Researcher: How does a binder cover a patch where oily side chains sit among glutamates, whose charges are costly to bury? The site is a mostly helical face of a DUF2249 domain-containing protein from Pseudomonadota.

The target sequence: MTERIIDARWLAPPEPMELTLAALEVLEPGGRLRLLIHREPHMLFSILEEWGYAYLTHANDDGSYDILIWHQGHPAPGSDQTLP

The starting nanobody: QLQLQESGPGLVKPSETLSLTCTVSGGFISRSRHFWGWIRQPPGKGLEWIGHILSTNYTNYNPSLENRVTISVDTSKNQFSLKLSSVTAADTAVYYCARIRFGDYAIDHRGQGTLVTVSS

This is the structural model for those sequences.
């Protein structure tokens, strides 16, 4: 499994969205994208659901978010690590 | 067979609002994984990106124009639109609507263009 990280915590809009969309365009079927961002990206979630991506969101204590994104229908992150 | 066609007035008076519509046929805006955008070419100059929209209403505008630009989408009519307020002669250009790829921003489909002249 490959994981690509986008740290958008220092980036102003619209850069976090544009970078995420570009990364999703080339995301391999079994690949994962981790987005680090300082605001909850409500509009991104609508896009992910419409275009067939699954995601997990973690709100950090400092108010930032860690969002893991993968193609819908593939195993959730960490599920492979808990199998055997 | 995807086709994009611009429509709207070819002449706009200074200080008024330029309003254009792009009609998409042979394909759908809804659930398309593309930007739907507006670009323009002033006489004797290069292409200038105006902005783009997703079917989910996410917009991104050229910073030099953002205070005057609104791009909207109507998925039920399979159309998207441009409004550019407070126009001057500098806004005279051929305006194109386009379908734009993510990542490299390549235009994979473009309308024929419509000349809009800003004149008294």
């Amino acid at each position: 499994m490959t994981e690509r990280i986008i740290d958008a915590r220092w980036l102003a809009p619209p850069e976090p969205m544009e970078l995420t969309l570009a990364a999703l365009e080339v995301l391999e079927p079994g690949g994962r994208l981790r987005l680090l961002i300082h605001r909850e990206p409500h509009m991104l979630f609508s896009i992910l659901e419409e275009w067939g991506y699954a995601y997990l969101t973690h709100a950090n204590d400092d108010g930032s978010y860690d969002i893991l994104i993968w193609h819908q229908g593939h195993p959730a992150p960490g599920s492979d690590q808990t199998l055997p | 067979q995807l086709q994009l066609q611009e429509s709207g007035p070819g002449l706009v008076k200074p200080s008024e609002t330029l309003s254009l519509t792009c009609t998409v046929s042979g394909g759908f805006i809804s659930r398309s994984r593309h930007f739907w955008g507006w670009i323009r070419q002033p006489p004797g100059k290069g292409l200038e990106w105006i902005g783009h929209i997703l079917s989910t209403n996410y917009t991104n505008y050229n910073p030099s124009l953002e205070n005057r630009v609104t791009i909207s989408v109507d998925t039920s009519k399979n159309q998207f639109s441009l409004k550019l307020s407070s126009v001057t002669a500098a806004d005279t250009a051929v305006y194109y609507c386009a379908r734009i790829r993510f990542g490299d921003y390549a235009i994979d489909h473009r309308g024929q263009g419509t000349l809009v002249t800003v004149s008294s």

Modeller: The structures and outcomes are computed rather than measured, with each effect drawn from comparing predicted interfaces. Numbering runs sequentially along each chain, without an antibody scheme.

Researcher: The binder's F102, in CDR3, rests against target E25 and W51. If we introduce F102->Y, should we expect improvement?

Modeller: No, expect a steep decline, with no reliable bound pose. The added hydroxyl may be hard to accommodate on this partly nonpolar surface.

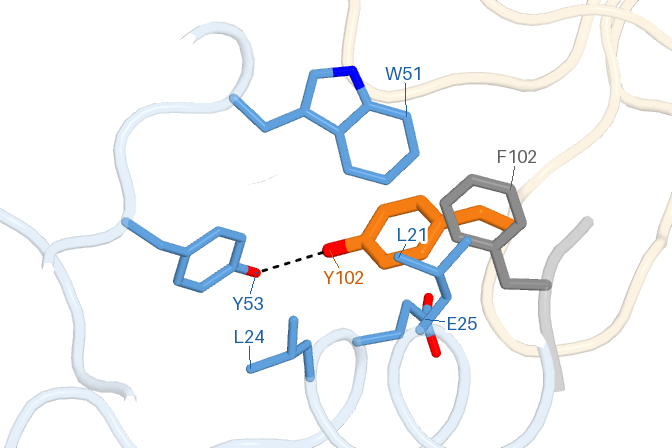
F102->Y near target L21, E25 and W51, with the old side chain gray, the new one orange and target residues blue. The close-ups each come from a single predicted structure, whose polar contacts are dashed; the description keeps to bonds found in a majority of the models.

Researcher: Binder N60 in CDR2 and Y105 in CDR3 both hydrogen-bond to target E18, and N60 also touches target P14. Is N60->M + Y105->F an improvement over the running best?

Modeller: No, it is predicted to be a long step backward, and its placement is uncertain. Removing two polar partners of E18 is a plausible cause, though their effects cannot be separated here.

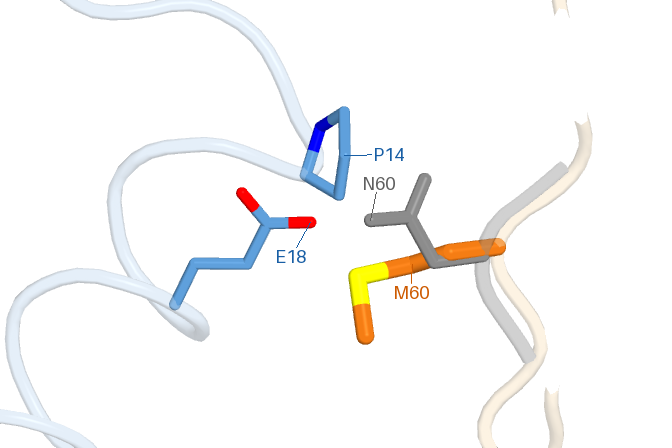
N60->M beside target P14 and E18.

Researcher: N60->F changes only that asparagine, with its contacts to target P14 and E18. Upgrade or downgrade?

Modeller: A large predicted downgrade, without a dependable pose. Phenylalanine cannot replace the amide's hydrogen bond and may be too bulky.

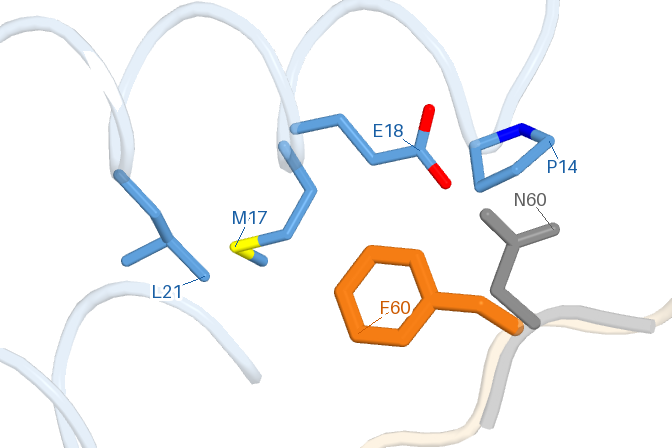
N60->F near target P14, M17, E18 and L21.

Researcher: Binder Y58, in CDR2, lies against target M17, E18 and M43 and hydrogen-bonds to E18. With Y58->L, does binding drop?

Modeller: Yes, predicted binding drops sharply, and no clear arrangement emerges. Leucine probably lacks the reach to replace the ring, and it offers no hydroxyl.

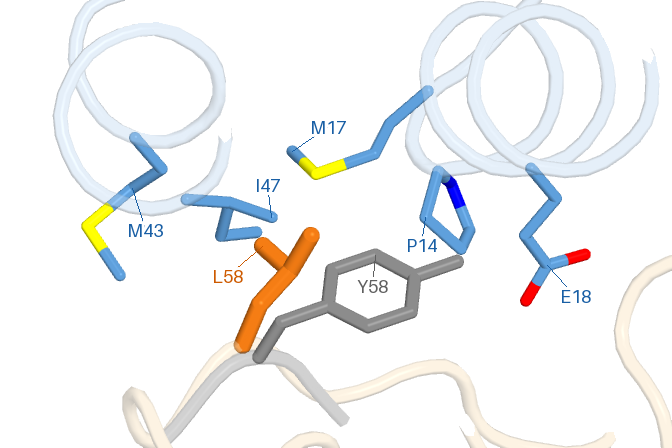
Y58->L among target M17, E18 and M43.

Researcher: Y58->F keeps the ring that meets those same target residues. Should we expect improvement?

Modeller: No, expect a large decline, again with an unsettled pose. Only the hydroxyl is removed, which suggests that its bond to target E18 matters greatly.

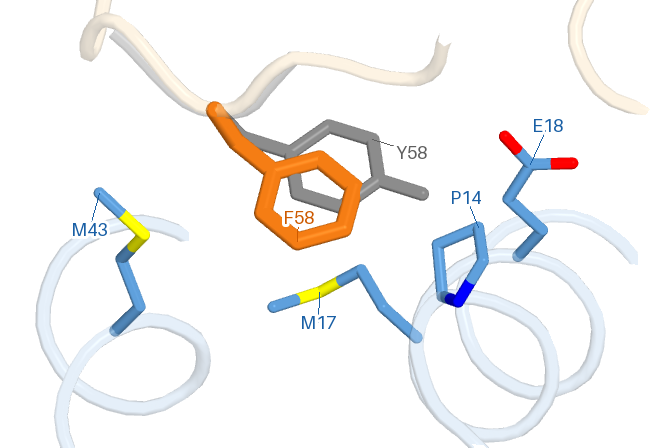
Y58->F with target P14, M17, E18 and M43.

Researcher: Binder S32, in CDR1, just grazes target W51. Does S32->R improve on the running best?

Modeller: No, the prediction is a major step backward, with no trustworthy placement. A long arginine might crowd the interface, but serine's faint contact does not explain the result.

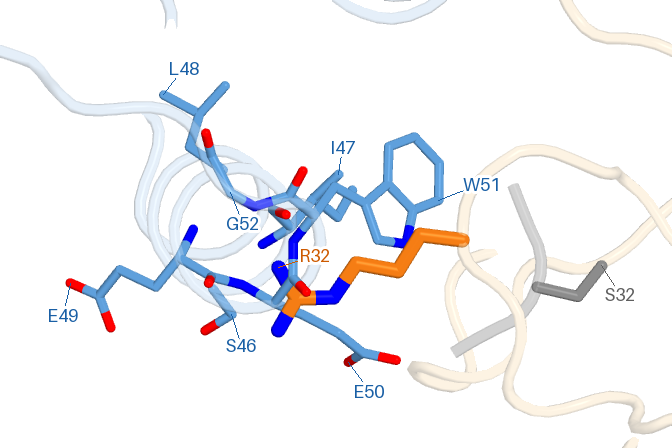
S32->R laid onto the earlier design's pose, near target I47, E50 and W51.

Researcher: Binder Y105 donates a hydrogen bond to target E18. Is Y105->K an upgrade or a downgrade?

Modeller: A large predicted upgrade, and it becomes the running best. K105 forms a salt bridge with E18, while the backbones of binder F102 and G103 gain hydrogen bonds to target E25. A positive charge probably compensates the covered glutamate better than a neutral hydroxyl does.

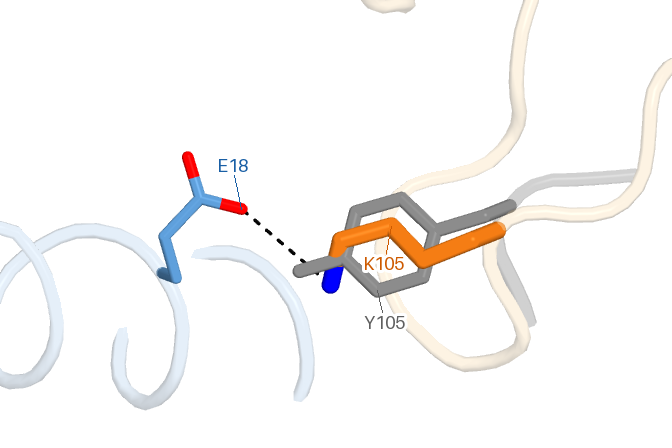
Y105->K beside target E18.

Researcher: Binder T56, in CDR2, leans on target I47. With T56->V, does binding drop?

Modeller: Yes, modelled binding falls a long way. Valine touches target M43 as well as I47, but binder N60 loses its packing against target E18, and binder F102 its backbone bond to target E25. The extra nonpolar contact may come at the cost of the wider fit.

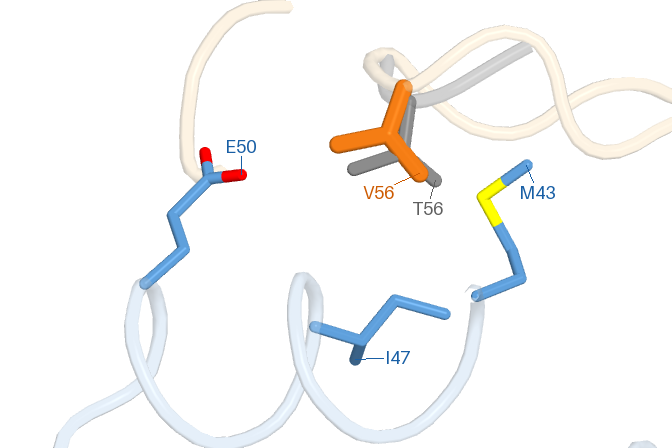
T56->V near target M43, I47 and E50.

Researcher: Binder F102 now contacts target L21, E25 and W51, with a backbone bond to E25. Should we expect F102->I to help?

Modeller: Yes, improvement is expected, and the mutation is carried forward. Isoleucine keeps all three packing partners and binder Y58 reaches target L21, although the backbone bonds from binder positions 102 and 103 disappear. A smaller, fully nonpolar side chain may simply fit better.

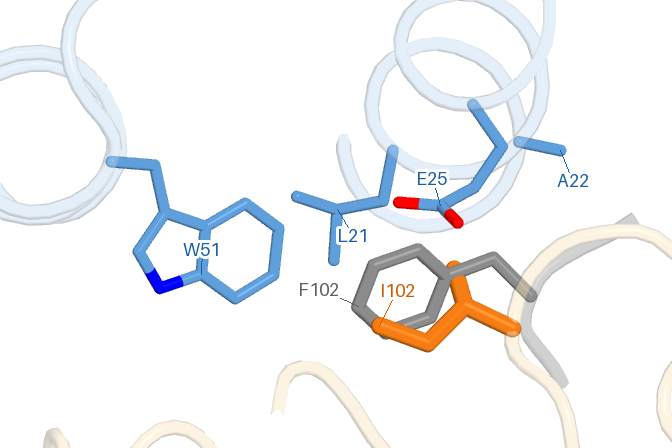
F102->I among target L21, A22, E25 and W51.

Researcher: Binder F35, in CDR1, sits against target L21. Is F35->I an improvement?

Modeller: No, it is predicted to be far worse and cannot be placed with confidence. The shorter side chain may leave a gap over L21, or support the binder's own loops less well.

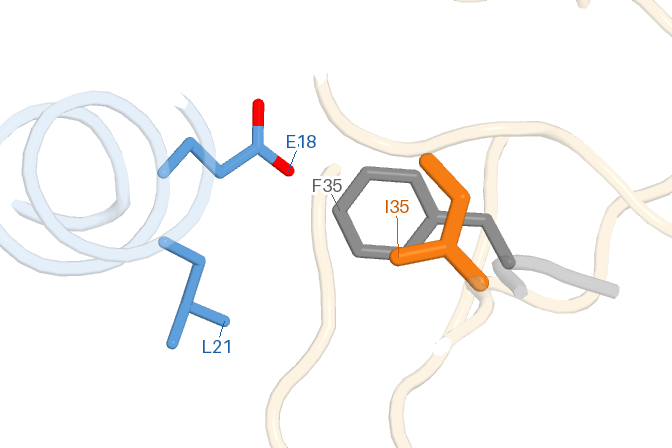
F35->I beside target E18 and L21.

Researcher: Binder F28, also in CDR1, has no consistent contact with the target. Is F28->S an upgrade or a downgrade?

Modeller: Neither; the prediction is a sideways move, so F28 stays. Serine has no lasting contact either, which likely explains the indifference.

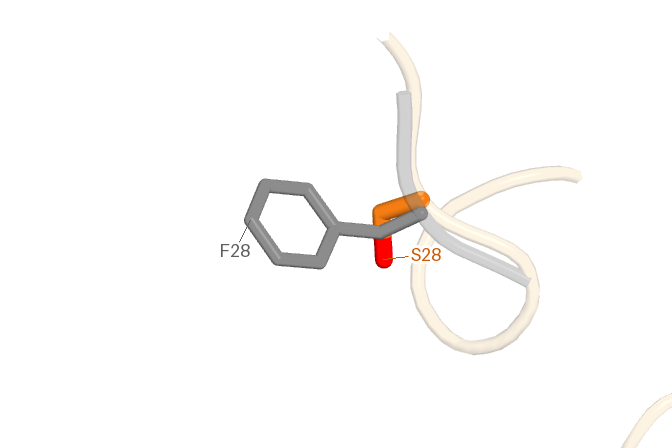
F28->S, with no target residue near enough to draw.

Researcher: Binder R33 in CDR1 touches target W51 and Y53, hydrogen-bonding to the latter, while binder L54 in CDR2 covers target I47 and W51. Does binding drop with R33->E + L54->I?

Modeller: Yes, it is expected to drop heavily, and the pose is unresolved. Reversing a charge beside an acidic surface could be responsible, as could the altered branching at 54; this candidate cannot distinguish them.

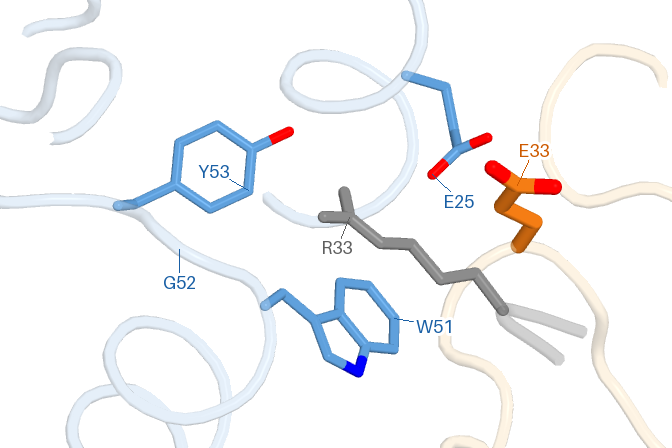
R33->E laid onto the earlier design's pose, near target E25, W51 and Y53.

Researcher: If we introduce only L54->D, at that contact with target I47 and W51, should we expect improvement?

Modeller: No, expect a severe decline, with no convincing pose. Aspartate would probably have to shed water against nonpolar neighbours that offer its charge little in return.

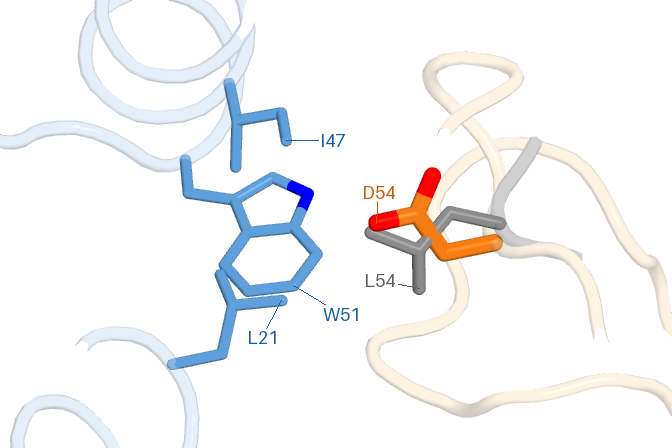
L54->D laid onto the earlier design's pose, near target L21, I47 and W51.

Researcher: L54->W puts a large aromatic where leucine meets target I47 and W51. Does it beat the running best?

Modeller: No, it is a big predicted step backward, and its placement is doubtful. Together, the candidates at 54 suggest that size and shape matter alongside hydrophobicity.

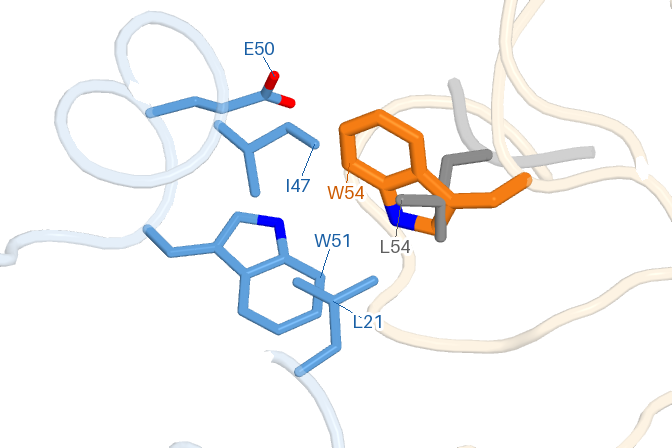
L54->W among target L21, I47, E50 and W51.

Researcher: Binder Y58 now contacts target M17, L21 and M43 while touching and hydrogen-bonding to E18. Binder G103, in CDR3, only brushes target A22 and E25. Is Y58->R + G103->A an upgrade or a downgrade?

Modeller: A predicted downgrade. Alanine settles against E25, but arginine retains only M17 and M43. Also lost are binder R33's bond to target Y53 and the packing of binder F35 and T56 against target L21 and I47. Given the earlier mutations at 58, losing tyrosine is the likelier cause, though it is not isolated here.

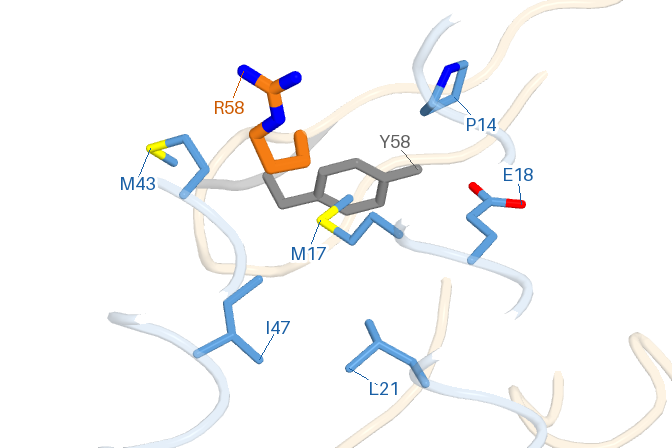
Y58->R near target M17, E18, L21 and M43.

Researcher: Binder S55, in CDR2, has no stable target contact in the running best, and G103 still skims target A22 and E25. With S55->E + G103->V, does binding drop?

Modeller: No, predicted binding climbs, and both mutations are kept. Valine presses against E25 and binder K105 adds packing against target E18, though binder Y58 loses target L21. Binder E55 lies near the like charge of target E50, which would normally be unfavorable. The added packing may outweigh that, but neither mutation can be credited alone.

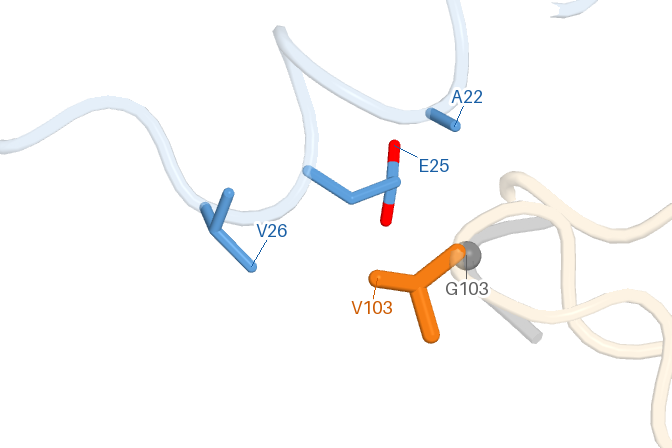
G103->V beside target A22, E25 and V26.

Researcher: Binder N60 still touches target P14 and E18 and hydrogen-bonds to E18. Should we expect improvement from N60->I?

Modeller: No, expect a decline. Isoleucine keeps only P14, while binder R31 gains a hydrogen bond to the backbone of target E50. As with the other nonpolar replacements here, depriving E18 of a partner is the likely cost.

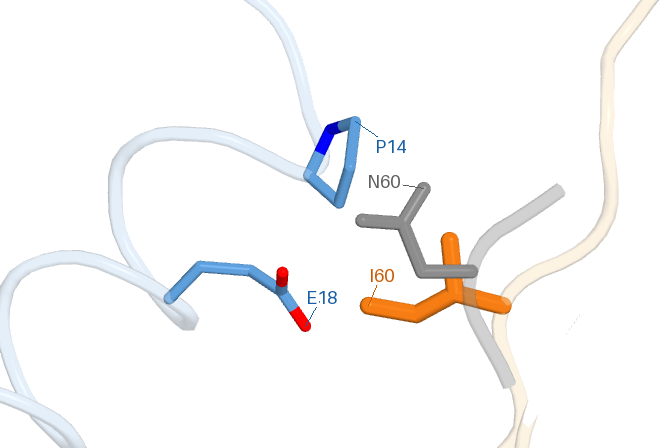
N60->I beside target P14 and E18.

Researcher: Which design ranks highest overall?

Modeller: The one carrying S55->E + F102->I + G103->V + Y105->K. It has a confidently modelled interface and is predicted to be far better than the start.

Its sequence: QLQLQESGPGLVKPSETLSLTCTVSGGFISRSRHFWGWIRQPPGKGLEWIGHILETNYTNYNPSLENRVTISVDTSKNQFSLKLSSVTAADTAVYYCARIRIVDKAIDHRGQGTLVTVSS

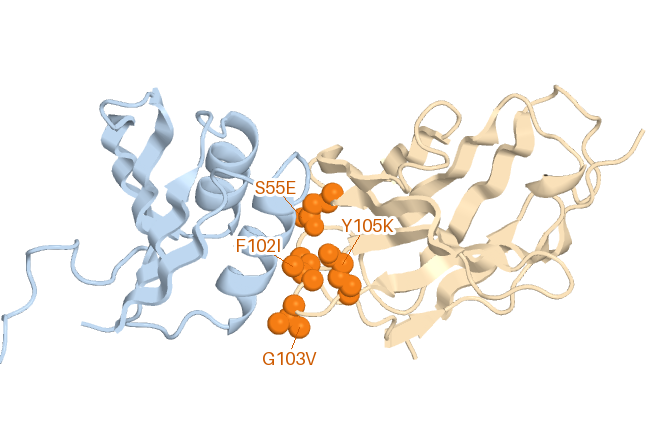
The whole final complex, with the target pale blue, the binder pale orange and side chains that differ from the start as orange spheres.

Researcher: What does this target want from a binder?

Modeller: The predictions favor surrounding target E18 with polar partners: a positive lysine at binder position 105, and hydrogen bonds from binder Y58, N60 and H52, the last of which is not varied here.

Across target L21, I47 and W51, they favor closely fitted binder side chains: aromatic F35, medium-sized nonpolar L54 and I102, and threonine over valine at 56. Binder R33 bonds to target Y53 and, in the final model, forms a salt bridge with target E25. Binder V103 also meets E25, but is supported only together with E55.

They disfavor replacing E18's polar partners with nonpolar groups, and, on the binder, an acid or a bulky ring at 54, tyrosine at 102 or arginine at 32.